Reshaping a minibinder against a Bacillota helicase

The binder covers a largely hydrophobic surface of a DNA and RNA helicase from Bacillota. This surface runs from a loop near the target's N-terminus, along a helical stretch rich in leucine and phenylalanine, to strands bordered by charged loops.

The target sequence is: MFQNIYPVFEPKRLLKKEMLENLRDFPRSLFGLQYQNYSDGILYGCDITGTETGMILLPGILCYKGVPYFLERPYPVSCKAEGKMAYVKVHFWDKTIGSGGEEYLSQIIVDEQEPDAEQELELARFKLQAGARLRSDYVDFYDYETEFDTVNRIYVPYAAPDHPGIWPQILKSFARELLKYAVTDPWDCAFCLQCLQRKEAMPYEAVRAYLHARLGQSKEYTNMQMYGALKRILGEAGGREEIPGQTRKKEGTLLML

The starting binder, with 80 residues and two helices, is: HSEDEYQMEDPEANDKLMSLLSELQDASMDFVYKMPNAKSSGDEDLSSSEIAAKIISKYRTPKKKAENVVDHIIDYEKSQ

The two are predicted to dock like this:
């Protein structure tokens, strides 16, 4: 039978177990419907700022196996300057029964082990040299893959329908750089505008369709391969005339100035 | 079944319990309804971090209301 049971809490009523079950379960069911088929990863927030001792993870929301995990306050992460690849990742513990009921807990871990595909999500990777400070600001689209002393978030999965997405800031950076040129391709125009206005991660298939249209490749992409394909498109556009009033420094492109 | 039912013997304490549960229900429903609004809010310039802060702020309300319910129950049971 189709139904919707809404408890009523009024004076002089008995509290029934079913009323509490509905109060607990209905919001969880509605959340599940809103994010049905969303992949595991960052949903909103979780920005990173570099510090003298490592980085700060800013508040945000993760999706993991249909459960939202909230970081309500900034979380400082200590990062050692060992000059080797290290990973900042979230480790999700199995559900436990605590004093207040079911607990969905996680831990932020920093080590040299790649994230476990079953129980961990990457938040960043880095190589930090002695005496350096991790940088989390990027001067152009190419700076997102800078090897040393820069937080790398290209590999971070973002929650999106049916497949993890890439960090939306990377796509917005691509769009801003590409739009410096005279863009006439309808795929370029549509993709860049969608990247700039979308508040959630771009669906993987939308990015894949763009790459297919521009590069003629029909394949699966990792986040890094997607970034590499976008670099190729941007590099090809570098031979086109820029929109007046916007200038990029390029070696060998200045002839008489 | 009486096992699945509860009522505080003090009528005023029980009426307060119902009021706190009603407040919790309202806060929980407001949070769920506001999740879609956070995505498509009237301020279309919200960043991902601003959206997260808005959702997290709304998430705190039902948590506090639930604590109020639990505190009332504990305080009542200690007074018995």
């Amino acid at each position: 039978m189709f139904q919707n049971i809404y408890p009523v809490f009024e004076p002089k009523r008995l509290l029934k177990k079913e009323m509490l079950e509905n109060l607990r379960d209905f919001p969880r069911s509605l959340f599940g419907l809103q994010y049905q088929n969303y992949s595991d990863g960052i949903l909103y927030g979780c920005d990173i700022t570099g510090t003298e001792t490592g980085m700060i993870l800013l508040p945000g929301i993760l999706c993991y196996k249909g459960v939202p995990y909230f970081l309500e306050r900034p979380y400082p992460v200590s990062c050692k300057a060992e000059g080797k690849m290290a990973y900042v990742k979230v480790h999700f513990w199995d559900k436990t029964i605590g004093s207040g009921g079911e607990e969905y807990l996680s831990q932020i871990i920093v080590d040299e082990q790649e994230p476990d595909a079953e129980q961990e999500l990457e938040l960043a990777r880095f190589k930090l040299q002695a005496g350096a400070r991790l940088r989390s600001d990027y001067v152009d689209f190419y700076d997102y893959e800078t090897e040393f002393d820069t937080v790398n978030r290209i590999y971070v999965p973002y929650a999106a329908p049916d497949h993890p997405g890439i960090w939306p800031q990377i796509l917005k950076s691509f769009a801003r750089e590409l739009l410096k040129y005279a863009v006439t391709d309808p795929w370029d125009c549509a993709f860049c505008l969608q990247c700039l206005q979308r508040k959630e991660a771009m669906p993987y298939e939308a990015v894949r369709a763009y790459l297919h249209a521009r590069l003629g490749q029909s394949k699966e992409y990792t986040n890094m391969q997607m970034y590499g394909a976008l670099k190729r498109i941007l590099g090809e556009a570098g031979g086109r005339e820029e929109i007046p009033g916007q200038t990029r420094k390029k070696e060998g492109t200045l002839l008489m100035l | 079944h009486s096992e699945d039912e509860y009522q505080m013997e003090d009528p005023e304490a029980n009426d307060k319990l119902m009021s706190l549960l009603s407040e919790l229900q309202d806060a929980s429903m407001d949070f769920v309804y506001k999740m879609p609004n956070a995505k498509s809010s009237g301020d279309e310039d919200l960043s991902s971090s601003e959206i997260a802060a808005k959702i997290i702020s709304k998430y705190r309300t039902p948590k506090k209301k639930a604590e109020n319910v639990v505190d009332h129950i504990i305080d009542y049971e200690k007074s018995q």

All structures here are computed, and every verdict on binding reflects how a structure prediction model rates the interface, with nothing measured. The starting design is the current lead until a variant scores above it.

What do E44A and D45G do in the loop between the binder's helices, where Glu44 makes a backbone hydrogen bond with target Lys199 and Asp45 grazes it? This round scores about level with the current lead and is not kept. Both new residues only brush Lys199, so the lost bond and acidic side chains seem to matter little.

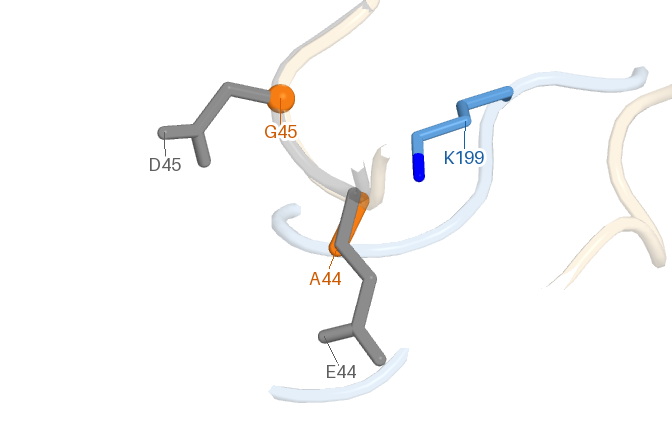
E44A and D45G beside target Lys199, with old side chains gray, new ones orange and target residues blue. Dashes in these pictures mark polar contacts in a single prediction; the discussion ignores those that don't recur across predictions.

In the first helix, binder Leu24 rests on target Leu23, while binder Lys39 touches target Tyr44 and forms a salt bridge with Glu200. How do L24A and K39H fare? They roughly tie with the current lead, which stays. Ala24 hardly reaches Leu23, and His39 trades the salt bridge for a hydrogen bond to Tyr44. The losses may be minor, or offset by that bond.

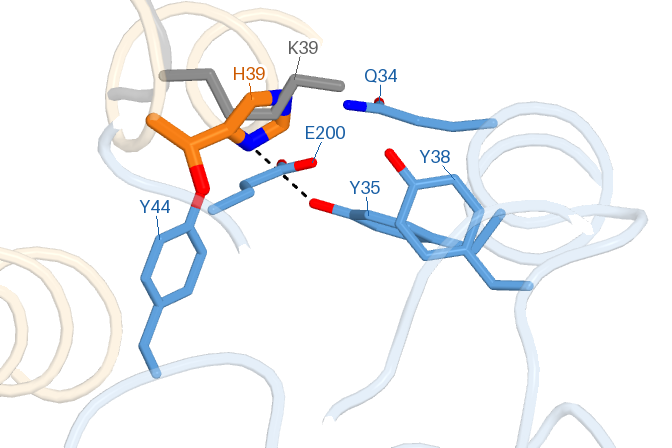
K39H among target Gln34, Tyr35, Tyr38, Tyr44 and Glu200.

What if that lysine changes by K39R, together with N14Q, where binder Asn14 hydrogen-bonds to the backbone of target Arg13? The score is about the same, and neither change is retained. Gln14 keeps the bond, while Arg39 keeps the salt bridge and also reaches target Tyr35 and Tyr38. Extra contacts need not improve predicted binding.

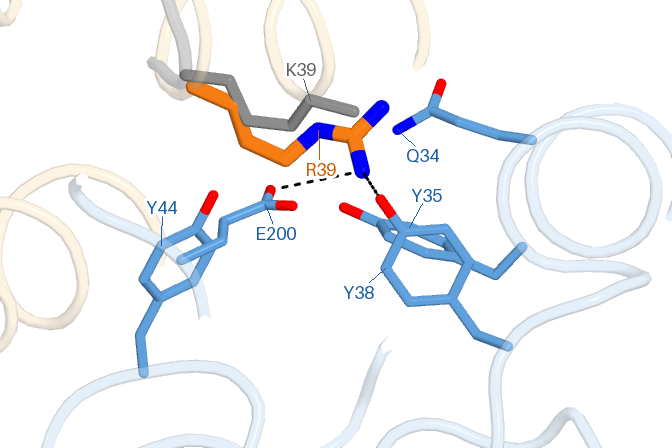
K39R with target Gln34, Tyr35, Tyr38, Tyr44 and Glu200.

How does K39R behave alongside E44K, which reverses the charge of the binder residue bonded to target Lys199? The current lead stays, since the pair scores on a par with it. Arg39 still pairs with target Glu200, and Lys44 preserves the backbone hydrogen bond, which probably does not depend on side-chain charge.

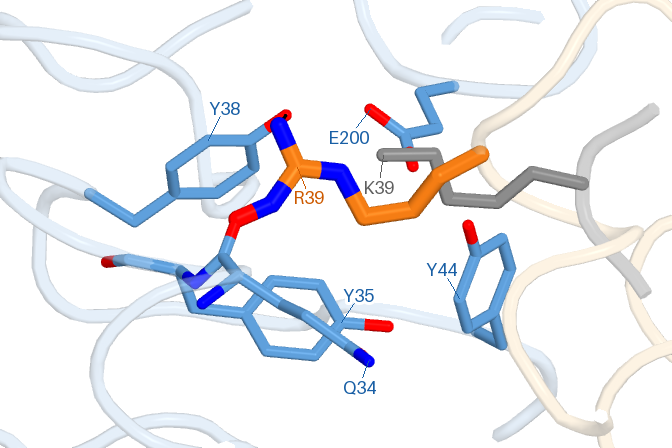
K39R near target Gln34, Tyr35, Tyr38, Tyr44 and Glu200.

Binder Pro36 lies against target Gln34, a helical turn from the salt bridge of binder Lys39. What follows from P36E and K39M? Scoring neither clearly above nor below the current lead, they are dropped. Glu36 still meets Gln34, and Met39 leans on target Tyr35 and Glu200, suggesting that a positive charge is dispensable there.

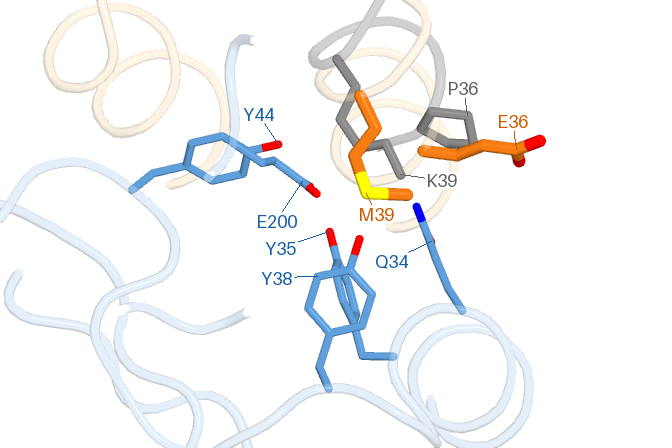
K39M and P36E with target Gln34, Tyr35, Tyr38, Tyr44 and Glu200.

What about Q7R, L21Y, M29L and K39F together? Besides the lysine, these replace binder Gln7, which touches target Leu14; binder Leu21, against target Phe9, Leu15 and Leu20; and binder Met29, against target Tyr6 and Phe26. The round scores about even, leaving the current lead in place. Arg7, Tyr21 and Leu29 keep those partners, with Tyr21 adding target Leu23 and Leu29 adding target Pro27, while Phe39 rests on target Tyr44. There appears to be room for a ring at position 21, without evident benefit.

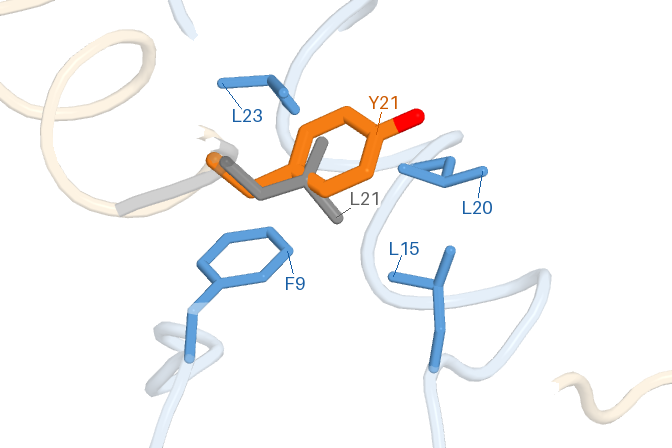
L21Y against target Phe9, Leu15, Leu20 and Leu23.

What happens when P36L alone replaces the binder proline beside target Gln34? It scores above the current lead and takes its place. Leu36 still contacts Gln34, binder Ala38 settles against target Tyr44, and binder Lys39 loses its salt bridge. Proline lacks the amide hydrogen that a helix uses for bonding, so removing it may help. Yet glutamate here, paired with K39M, brings no gain, so leucine's hydrophobic side chain probably matters too.

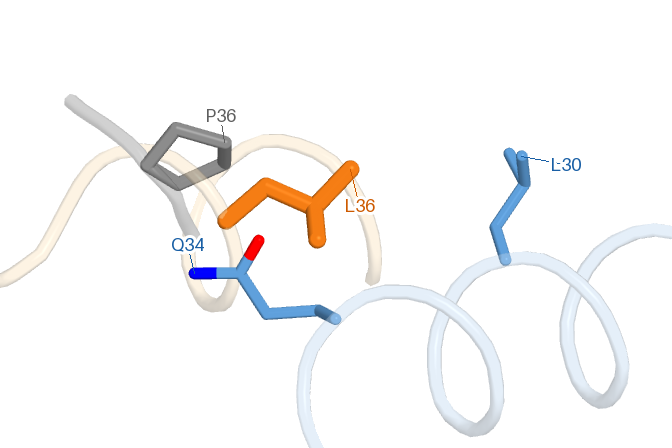
P36L beside target Leu30 and Gln34.

How do N14Q, S28Q, M29H and K39N perform on this background? Binder Asn14 bonds to the backbone of target Arg13, and binder Ser28 grazes target Pro27. Binder Met29 touches target Tyr6 and Phe26, while binder Lys39 now bonds to target Tyr38 and touches Glu200. The combination scores above the current lead, and all four changes carry forward. Gln14 keeps its bond, Gln28 lies across target Leu23 and Pro27, His29 holds Phe26, and Asn39 hydrogen-bonds to the backbone of target Lys199 and Glu200. Binder Leu36 also gains target Leu30 and Phe31. Closer packing and the backbone bonds are plausible causes, but no single change can take the credit.

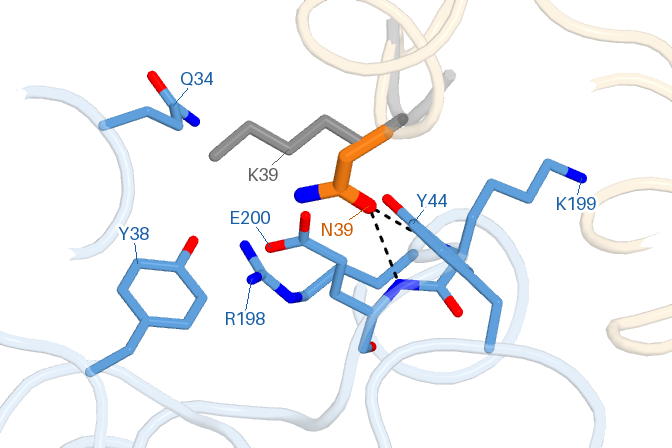
K39N among target Gln34, Tyr38, Tyr44, Arg198, Lys199 and Glu200.

In the second helix, binder Lys63 forms a salt bridge with target Glu72. What does K63R do? It scores about level with the current lead and is set aside. Arg63 makes the same bridge, so either positive side chain seems to serve.

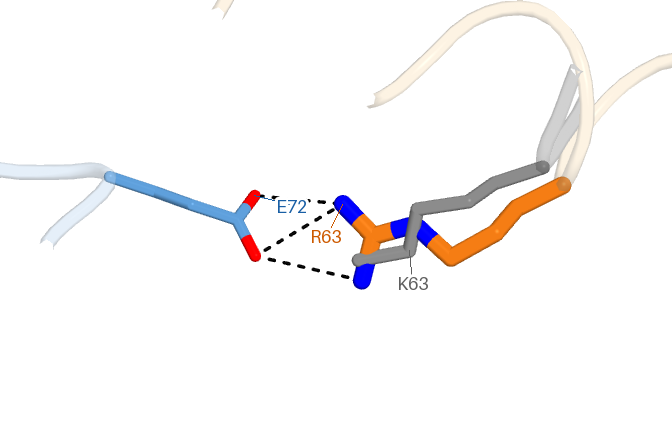
K63R facing target Glu72.

What comes of S49A and P62A, given that binder Ser49 hydrogen-bonds to target Asp47 and binder Pro62 has no lasting target contact? Scoring above the current lead, this variant succeeds it. Ala49 only skims target Gly45 and Asp47, Ala62 stays off the target, and binder Met35 gains target Pro68. The contacts at the changed positions do not explain the result. Alanine favors helices and may steady the second one, though the two changes cannot be separated.

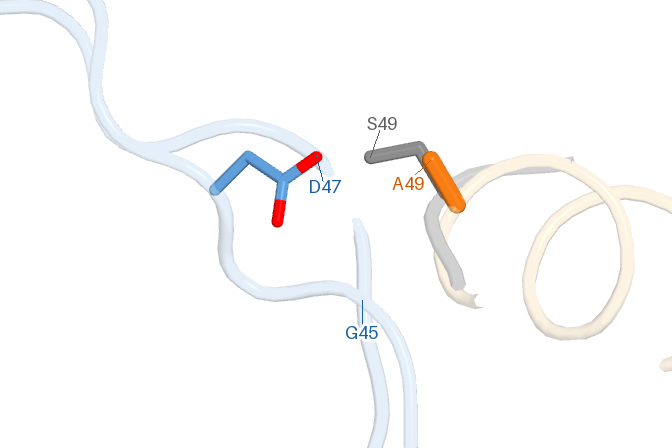
S49A next to target Gly45 and Asp47.

Binder Asp43 has no regular target partner, and binder Glu44 now just grazes target Lys199. Where do D43Y and E44A land? They score much like the current lead and are not adopted. Tyr43 finds no partner and Ala44 barely reaches Lys199, as expected if this loop is peripheral.

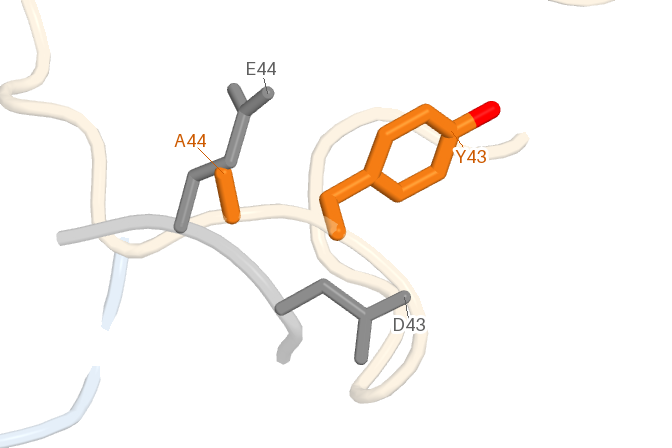
E44A and D43Y, with no target residue near enough to draw.

What is the effect of E5M and L36P, where binder Glu5 skims target Leu14, Leu15 and Lys16, and binder Leu36 nestles against target Leu30, Phe31 and Gln34? The pair scores below the current lead and is discarded. Met5 touches as lightly as Glu5, but Pro36 retains only a faint contact with Gln34, and binder Phe31 loses target Phe31. Since P36L helps on its own, the returning proline is the likelier cause.

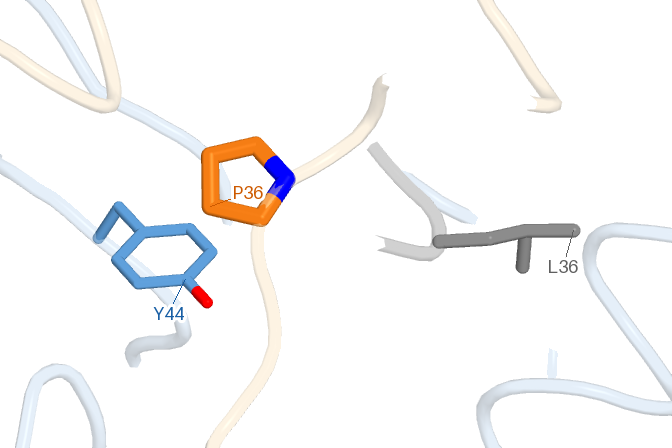
L36P with target Tyr44, the old binder overlaid on the new pose.

How do E44A and D45G fare now that both binder acids merely brush target Lys199? The score hardly moves, and the current lead stands. Ala44 and Gly45 brush it too, again suggesting that these side chains contribute little.

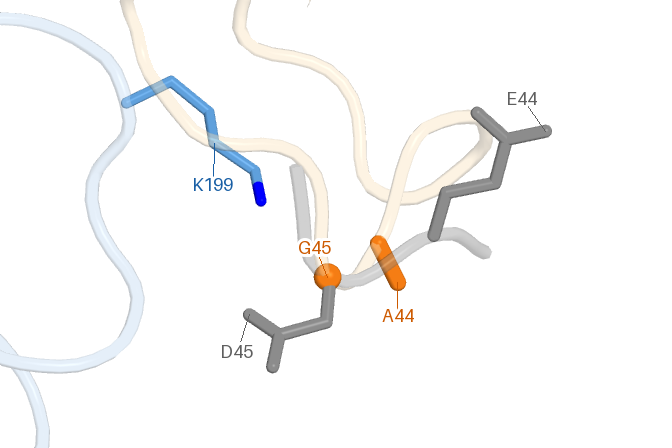
E44A and D45G near target Lys199.

What does D30A do at a first-helix position where binder Asp30 makes no consistent target contact? It scores on a par with the current lead and is left out. Ala30 also stays clear of the target, although binder Arg60 regains a bond to the backbone of target Glu72. A helix-favoring alanine apparently does not help everywhere.

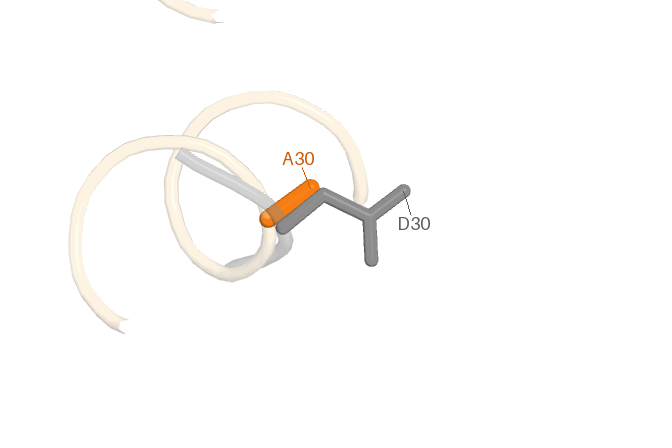
D30A, with no target residue close enough to show.

Binder Val32 sits on target Pro27, Leu30 and Phe31. What results from V32T? The variant roughly matches the current lead's score without replacing it. Thr32 keeps Leu30 and Phe31 but loses Pro27, and its valine-like branched shape probably makes the hydroxyl tolerable.

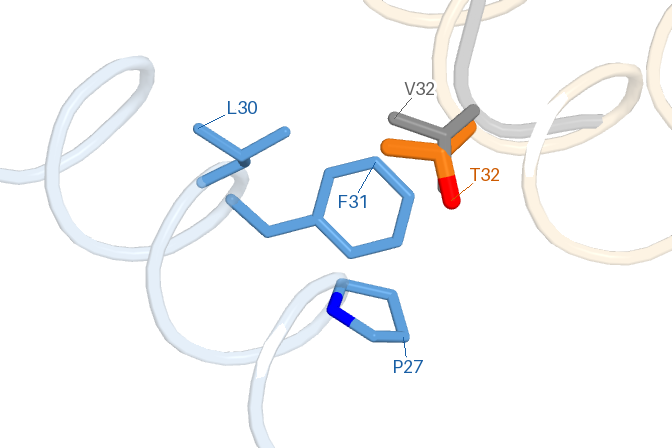
V32T against target Pro27, Leu30 and Phe31.

What if that valine changes by V32L, along with L17H, A38Q and I55G? Binder Leu17 grazes target Leu15, binder Ala38 touches target Tyr44, and binder Ile55 presses on target Tyr44 and Ile61. This round scores far below the current lead and is rejected. His17 still grazes Leu15, Leu32 loses target Phe31, and neither Gln38 nor Gly55 keeps a firm target contact. Glycine removes hydrophobic bulk and tends to loosen helices, making I55G a reasonable suspect, but the larger side chains at 32 and 38 may share the blame.

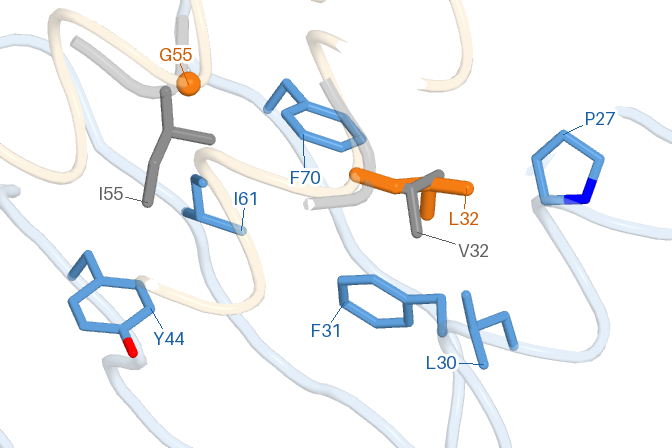
V32L and I55G with target Pro27, Leu30, Phe31, Tyr44, Ile61 and Phe70.

The best design overall carries N14Q, S28Q, M29H, P36L, K39N, S49A and P62A. It scores far above the start, and its interface is predicted with confidence.

Its sequence is: HSEDEYQMEDPEAQDKLMSLLSELQDAQHDFVYKMLNANSSGDEDLSSAEIAAKIISKYRTAKKKAENVVDHIIDYEKSQ

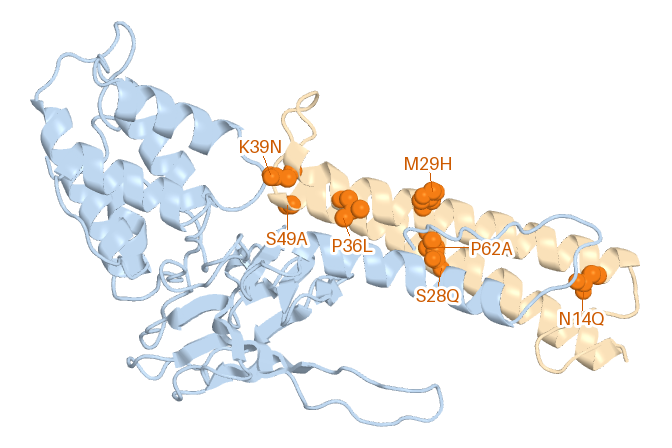
The whole final complex, with the target pale blue, the binder pale orange and side chains that differ from the start as orange spheres.

The predictions favor a binder that lays hydrophobic side chains along the target's helical stretch and strands. Leucine at binder position 36 has the clearest support. Around it, binder Phe31, Val32 and Met35 cover target Phe31, while binder Ala38, Ile51, Ala52 and Ile55 gather around target Tyr44. Farther along the surface, binder Met18 and Leu21 cover target Phe9 and Leu15, though these supporting contacts are mostly not probed singly.

At the edges, the favored design uses the amides of Gln14, Gln25 and Asn39 to bond with the target's backbone, lays Gln28 over target Leu23 and Pro27, and places positive side chains at 60 and 63 beside target Glu72. Alanines at binder positions 49 and 62 are favored as a pair, while loop positions 43 to 45 tolerate the changes tried. The predictions argue against proline at 36, and against stripping the side chain from 55 while enlarging those at 32 and 38.